# Mutations at the interface of a nanobody with Cas2

The target was the archaeal CRISPR-associated endoribonuclease Cas2.

Target sequence: MRRKYLVSYDITDQKRLGQIYKKMKGYGDALQYSVFICDLSDKEKIIMISELSHILNHSEDSVLIFDLGNSSSKYQDKIMSIGKVKKFEDRGAIII

Starting nanobody, numbered sequentially along the chain: EVQLVESGGGLVQAGGSLRLSCVASGIGATLDAMAWYRQPPGNERDWVATIVLENINYADSVKGRFTVSRDNAKNTLYLQMNSLEPEDTATYYCWDILAAIWGQGTLVTVSS

Co-folded model of the target and the binder:
Amino acid sequence: MRRKYLVSYDITDQKRLGQIYKKMKGYGDALQYSVFICDLSDKEKIIMISELSHILNHSEDSVLIFDLGNSSSKYQDKIMSIGKVKKFEDRGAIII
Amino acid sequence: EVQLVESGGGLVQAGGSLRLSCVASGIGATLDAMAWYRQPPGNERDWVATIVLENINYADSVKGRFTVSRDNAKNTLYLQMNSLEPEDTATYYCWDILAAIWGQGTLVTVSS
């Protein structure tokens, strides 16, 4: 079963920040600086958490993972925005 | 629906050892992504150790003295604490990363 996740991170070191960003590009799409939307199976989620855990300084850095629900559901309706509107994805015919 | 129960805390002399247990139960409970935290009296909750699959990380203050392990057959996470110091005095909590659930905590007091 696949689910959508919003992943937000706050990394205090520039080298680790770059490493985390590179890893996250393999799991999802950037919505903002240090905020990603990911479509993951349960196995992919656990592997992602393991890889991030390996890079993090657990005393200084943080990662939040928000479960947005089943990948087939309309998660875009849960995203309220102000200002510059970013295209999310063209799959499923969502045009902004 | 995942529940975590810590045990094994108590009073111990400096230089001593304790082993804490965290038993996980409930539907969907696994030990795949777990952590230990501690809260010293009057202070904030501090990270101690994390185990995600085979990746284990320790806080610098406990490296070489503390060891995390699992027993999947018993659904139990362990924290072996050796060479205890008065600064290790805290309530110790287990955290299930995937379920986003804390345990109730177990008090460890290290006397000099």

All structures were predicted, and every binding outcome was computed from them rather than measured.

## The loops around target I46 and S50

Swapped into the starting nanobody, the first parent, D32P and L98P impaired predicted binding. In CDR1, D32 had only grazed target I46, whereas P32 rested against it. In CDR3, P98 kept the contact that L98 had made with the same residue. These contacts did not explain the decline.

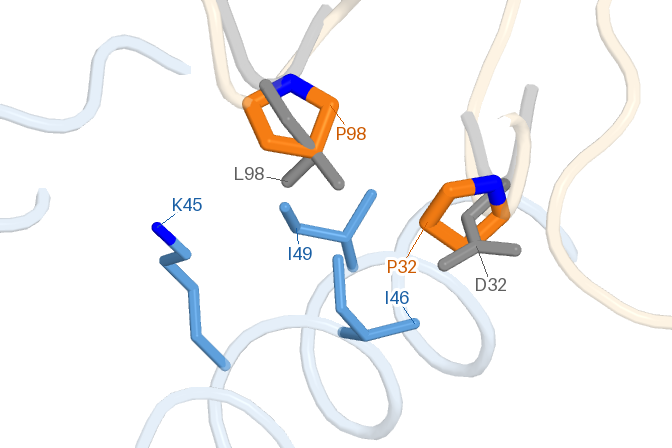
Binder mutations L98P and D32P near target K45, I46 and I49, with old side chains in gray, new ones in orange and target residues in blue. These views use one predicted model apiece and draw its polar contacts as dashes; the discussion ignores those that don't recur across predictions.

According to the structural model, V52L with N55T, both in CDR2, greatly decreased binding. No reliable placement on the target emerged. The parent's V52 lay against target I49 and S50, while its N55 touched target H54 and hydrogen-bonded to target S53 and the S50 backbone. Leucine may have crowded this site, and threonine may have been too short for those bonds.

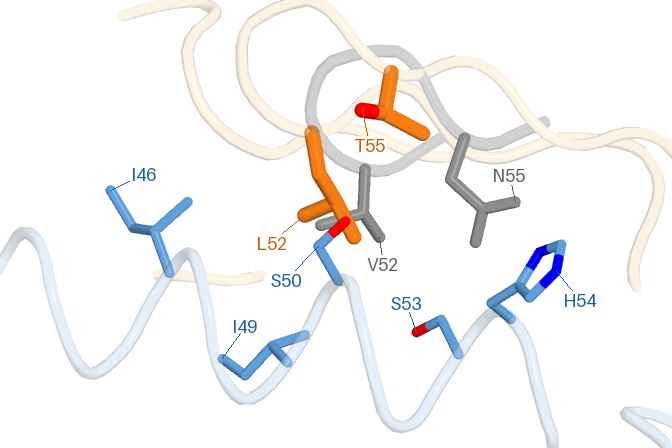
Binder mutations V52L and N55T with target I49, S50, S53 and H54.

The V52F/N55D variant was predicted to reduce affinity sharply. Its position on the target was uncertain. Phenylalanine put a large ring where valine had met target I49 and S50, and aspartate lacked the amide that let N55 donate hydrogen bonds. Either could have been responsible.

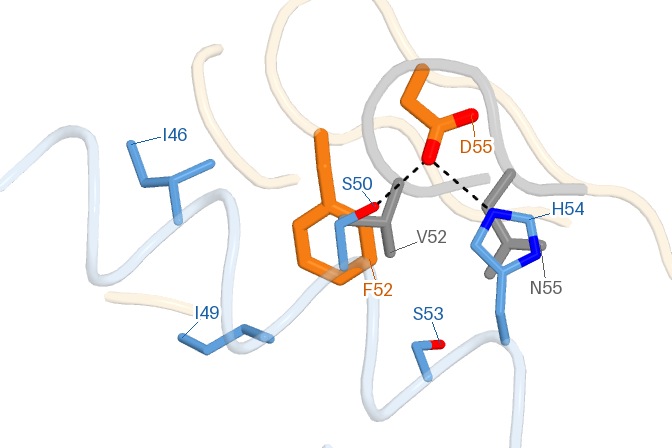
Binder mutations V52F and N55D beside target I49, S50, S53 and H54.

For N55A with I97V, the prediction was far worse binding. A55 merely brushed target S50 and made none of asparagine's hydrogen bonds, and binder N57 lost its contact with target H58. In CDR3, V97 sat closer to target I49 than I97 had. The CDR2 contacts may have weakened with too little gained in return.

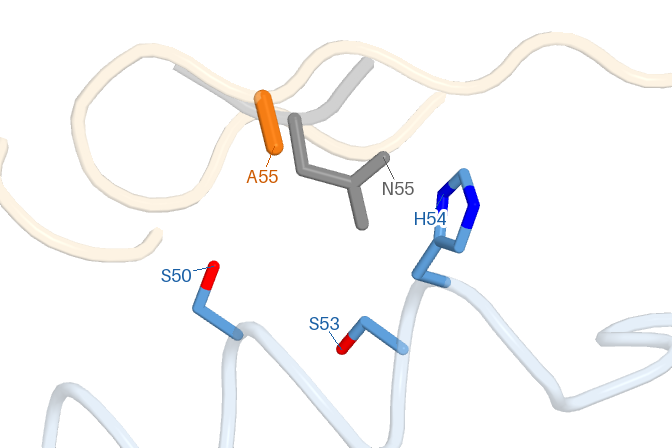
Binder mutation N55A with target S50, S53 and H54.

## CDR2 and its neighbors along the target helix

Introduced into the parent, T50H and N57Y severely impaired modelled binding. The complex could not be modelled with confidence. Binder T50 and N57 had both contacted target H58, and N57 had also hydrogen-bonded to the backbone of target S53. Two new rings beside the same histidine may have competed for space.

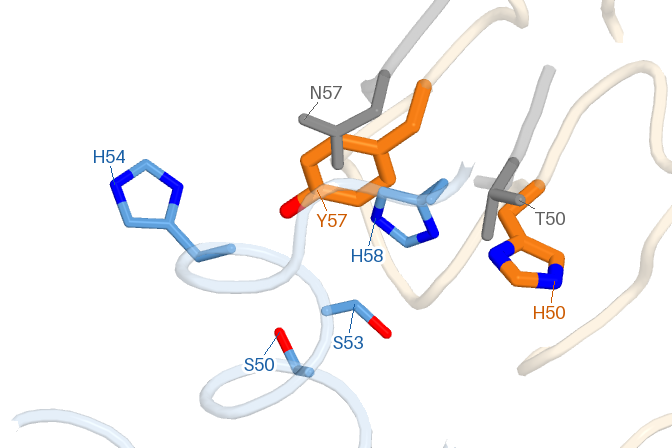
Binder mutations N57Y and T50H near target S53, H54 and H58.

In the model, V52S, L53A and N55R together decreased binding substantially. No dependable arrangement was found. The first two mutations removed nonpolar surface that had covered target I49 and, through binder L53, target I46. The third replaced a compact hydrogen-bonding group with a long, charged one.

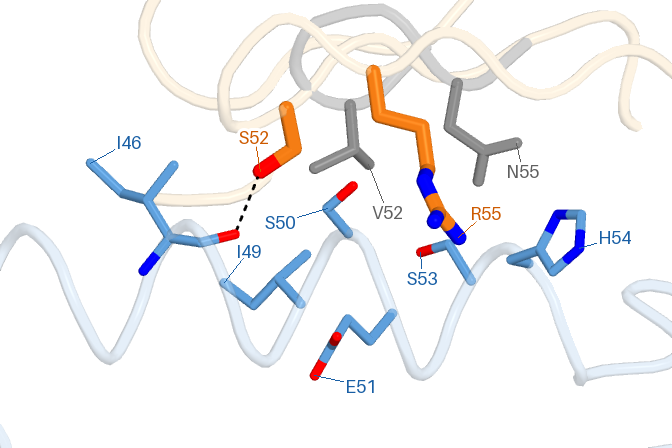
Binder mutations V52S and N55R with target I46, I49, S50, E51, S53 and H54.

The D32E/N55S/L98D variant showed a large drop in computed affinity. Its binding geometry was unresolved. Aspartate put a charge where L98 had met the nonpolar target I46, glutamate lengthened the acid already near that residue, and serine shortened the reach of position 55. All were plausible costs, but none was tested alone.

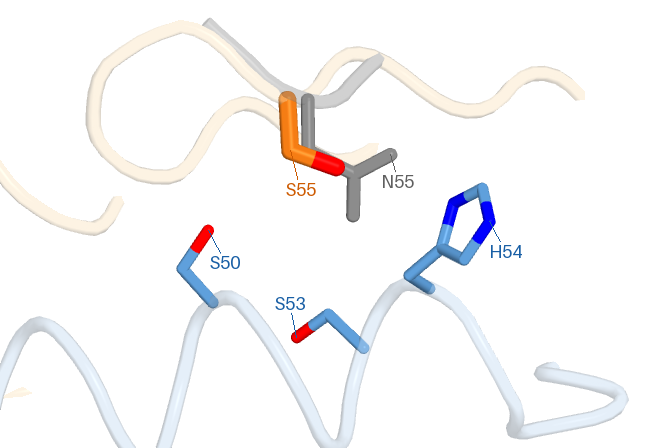
Binder mutation N55S beside target S50, S53 and H54.

D32G, I97V and L98R together were predicted to bind worse than the parent. R98 still lay against target I46, while G32 and V97 stayed at the fringes of target I46 and I49, respectively. With so little change, the contacts offered no clear explanation.

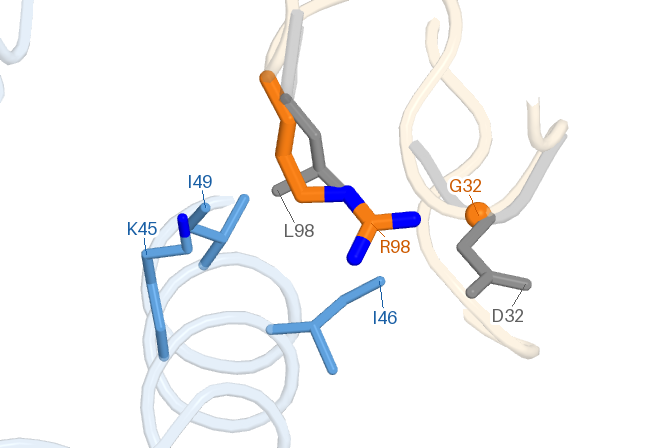
Binder mutations L98R and D32G near target K45, I46 and I49.

Placed in the parent, T50Q, L53D and N57R strongly impaired predicted binding. The model gave no trustworthy complex. Aspartate was a poor chemical match for target I46, which L53 had covered, and the longer glutamine and arginine may have been hard to fit around target H58.

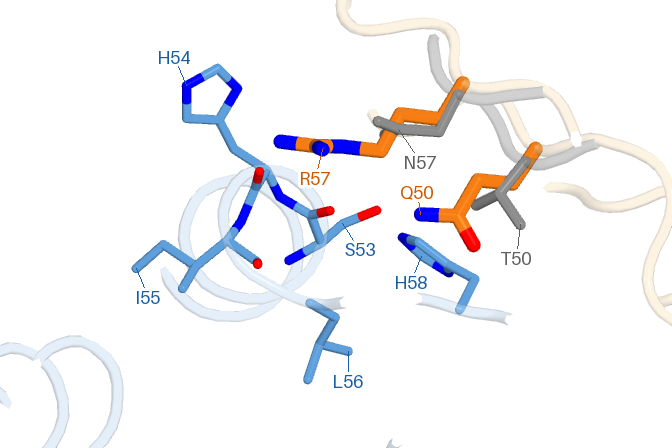
Binder mutations N57R and T50Q laid onto the parent's pose, with target S53, H54, I55, L56 and H58.

The model indicated that L53F, N55M and I97V greatly decreased binding. The nanobody's placement was unreliable. Although all the new side chains were nonpolar, phenylalanine added bulk at target I46, and methionine could not reproduce the hydrogen bonds of N55. Added hydrophobicity was apparently not sufficient.

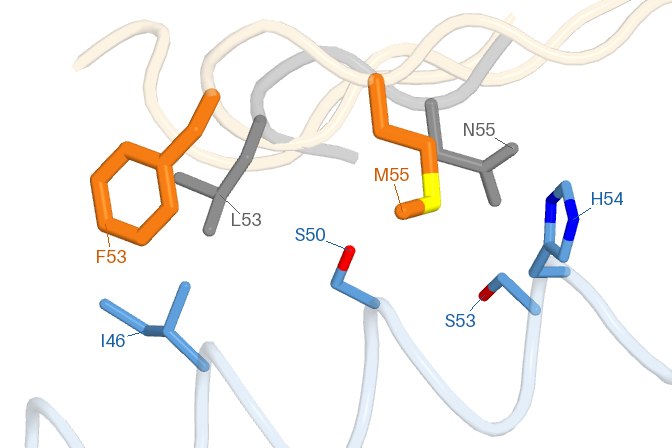
Binder mutations N55M and L53F with target I46, S50, S53 and H54.

The V52T/N55E/N57H variant was expected to lose much of the parent's affinity. No convincing binding mode appeared. Threonine kept valine's shape but brought a hydroxyl toward the nonpolar target I49. The other mutations replaced both asparagines that had bonded to target S53, possibly compounding the mismatch.

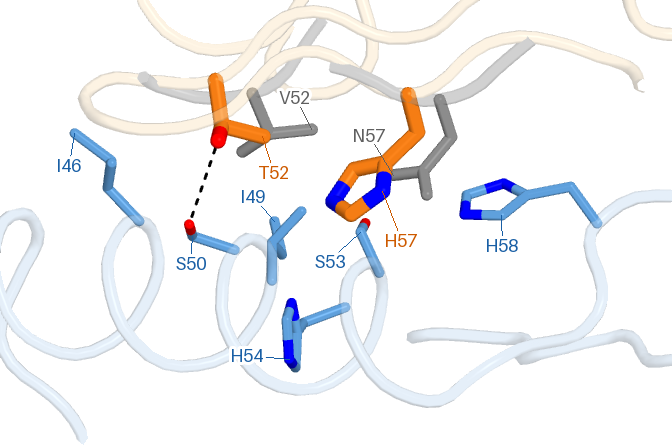
Binder mutations V52T and N57H near target I49, S50, S53, H54 and H58.

For D32N, T50V and N57T, the computed outcome was worse binding. N32 moved into fuller contact with target I46, V50 preserved the contact with target H58, and binder framework residue W47 gained a hydrogen bond to target S59. However, T57 scarcely reached target S53 and H58 and lost the backbone hydrogen bond, which may have outweighed those gains.

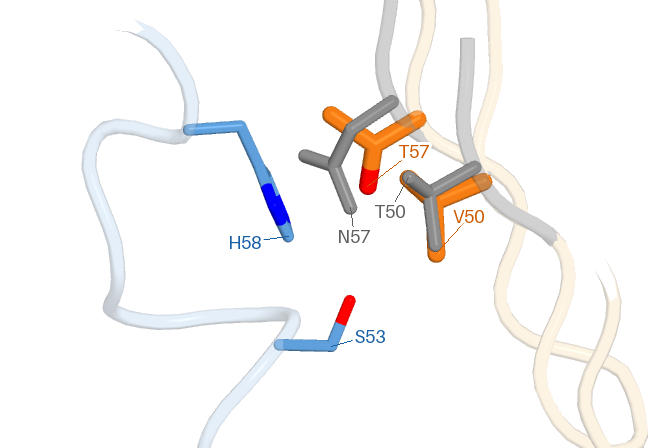
Binder mutations N57T and T50V with target S53 and H58.

## The surface around target S53, H54 and H58

Substituted into the parent, L53Y, N55L and N57L heavily impaired modelled binding. The docking arrangement remained uncertain. The leucines could form neither asparagine's side-chain hydrogen bonds, and tyrosine required more room at target I46 than L53 had.

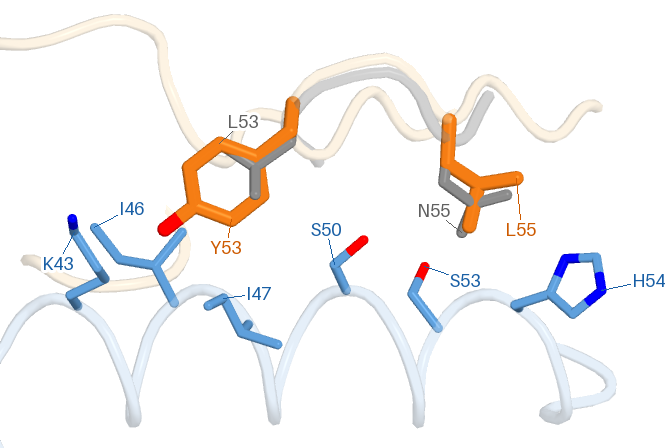
Binder mutations N55L and L53Y laid onto the parent's pose, with target K43, I46, I47, S50, S53 and H54.

According to the model, N55A with N57F increased binding, and this variant became the parent. The hydrogen bonds of both asparagines disappeared, and A55 only skimmed target H54. F57, however, spread across target S53, H54 and H58. A broad ring can lie against histidines while shedding water cheaply, which probably compensated. Since N55A had fared badly alongside I97V, its effect appeared to depend on its partner, although neither mutation here was isolated.

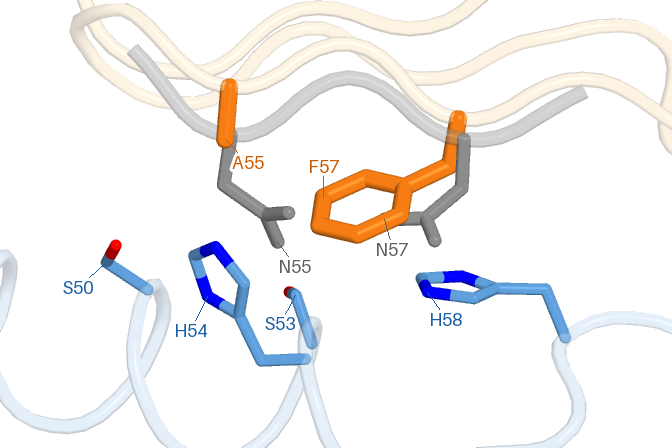
Binder mutations N57F and N55A with target S50, S53, H54 and H58.

The L53K/F57Q variant of this new parent was strongly affinity-reducing in the prediction. K53 retained contact with target I46, and Q57 hydrogen-bonded to target H58 and to target S53, including its backbone. These bonds did not rescue the variant, perhaps because the ring's coverage was lost or because lysine brought a charge to a nonpolar site.

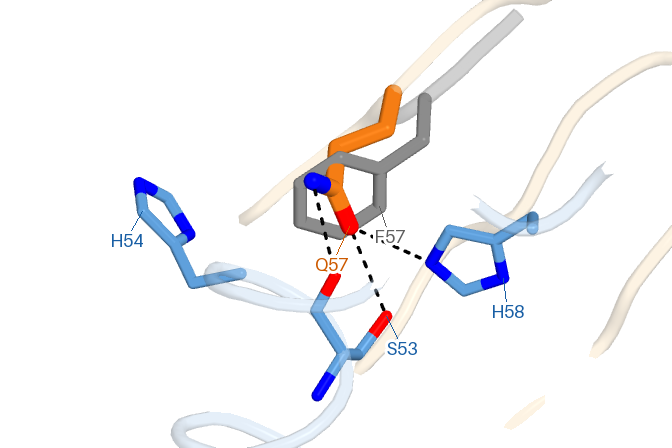
Binder mutation F57Q beside target S53, H54 and H58.

With D32G, V52L and F57P, predicted binding was far worse. The model could not settle on a credible complex. Proline removed the ring spanning target S53, H54 and H58 and constrained the CDR2 backbone. Leucine again enlarged the side chain facing target I49, and glycine removed one that had hardly engaged target I46.

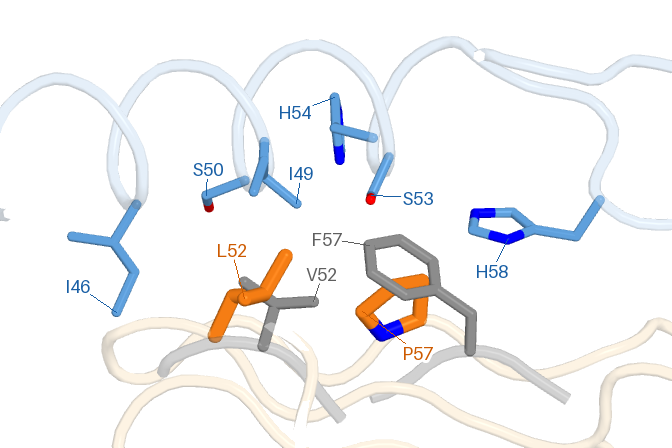
Binder mutations V52L and F57P near target I49, S50, S53, H54 and H58.

Added to the parent, V52L, L53M and F57R markedly impaired computed binding. No orientation was well supported. Methionine kept position 53 nonpolar, but arginine offered the target histidines a flexible, charged chain instead of a ring. The recurring V52L may also have contributed.

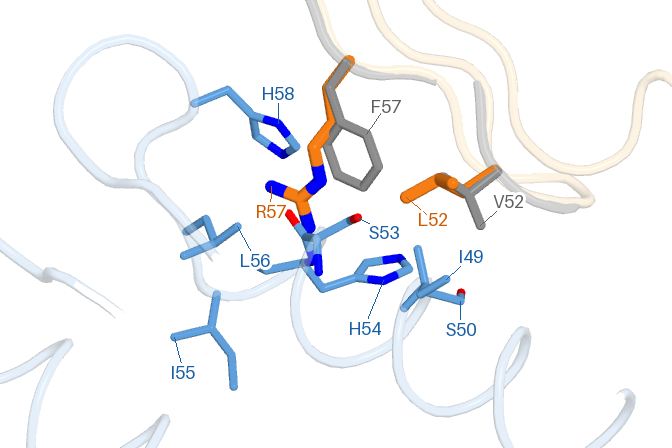
Binder mutations F57R and V52L laid onto the parent's pose, with target I49, S50, S53, H54, I55, L56 and H58.

## CDR3 and the region around target K45

In the structural model, D32P, F57W and L98S increased binding, and all three were carried into the next parent. W57 covered the same target S53, H54 and H58 with a larger ring system, and P32 settled against target I46. S98 gave up leucine's contact with I46 but hydrogen-bonded to target K45, including through a backbone contact. Proline may thus have covered I46 while serine took on a polar role. D32P had earlier accompanied a decline, so the credit belonged to the combination.

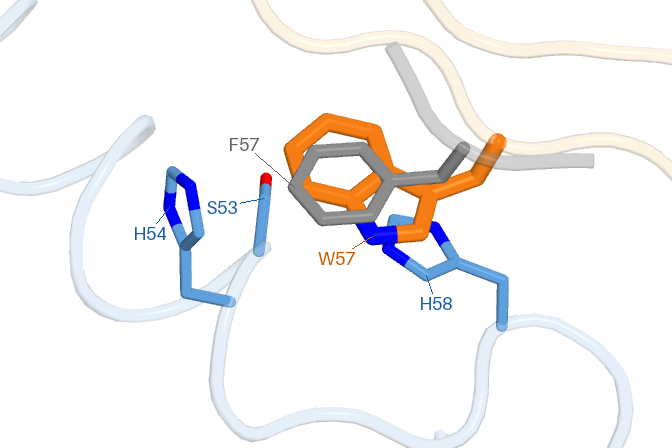
Binder mutation F57W with target S53, H54 and H58.

The I97V/S98R variant was predicted to reduce affinity greatly. V97 contacted target I49, as I97 did in this parent. R98 formed a salt bridge with target D42 and lay against target I46, but the hydrogen bonds to target K45 vanished. A positive charge near that lysine, or valine's smaller surface, may have cost more than the salt bridge returned.

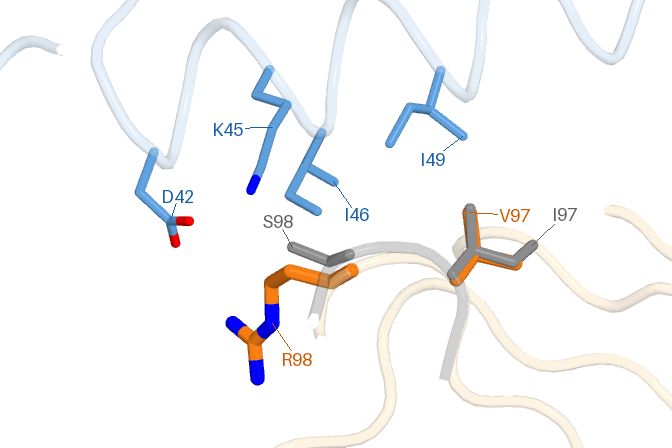
Binder mutations S98R and I97V near target D42, K45, I46 and I49.

## What the predictions favor

The best design carried D32P, N55A, F57W in place of the original N57, and L98S. It had a confidently modelled interface and far better predicted binding than the starting nanobody.

Final sequence: EVQLVESGGGLVQAGGSLRLSCVASGIGATLPAMAWYRQPPGNERDWVATIVLEAIWYADSVKGRFTVSRDNAKNTLYLQMNSLEPEDTATYYCWDISAAIWGQGTLVTVSS

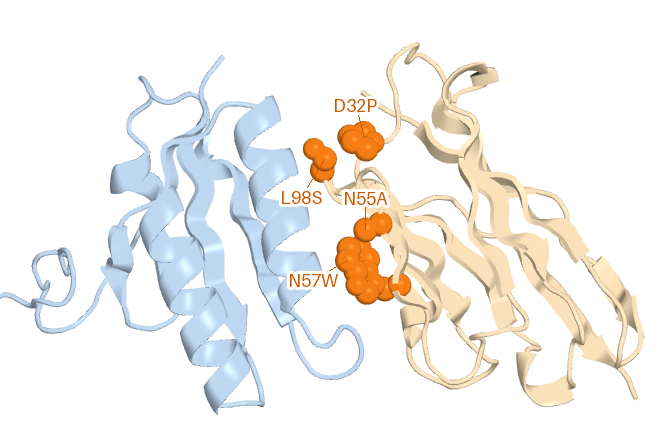
The whole final complex, with the target in pale blue, the binder in pale orange and side chains that differ from the start as orange spheres.

The predictions favored nonpolar coverage of the target helix, with binder P32 and L53 against target I46, and binder V52 and I97 against target I49. At the helix end and adjoining loop, they favored phenylalanine or tryptophan at binder position 57, spanning target S53, H54 and H58. A small alanine at 55 accompanied that ring, while binder T50 and W47 also contacted target H58. At binder position 98, a small polar serine that bonded to target K45 suited the best combination.

The predictions disfavored replacing V52, L53 or I97, enlarging T50, putting arginine at 98, and exchanging the ring at 57 for a polar chain or proline. An aromatic residue at 57 was no guarantee, since tyrosine fared badly alongside H50. Because mutations were always combined, these preferences remain inferences. Overall, this target appeared to favor well-fitted nonpolar and aromatic surfaces, and an added hydrogen bond or salt bridge did not by itself signal better predicted binding.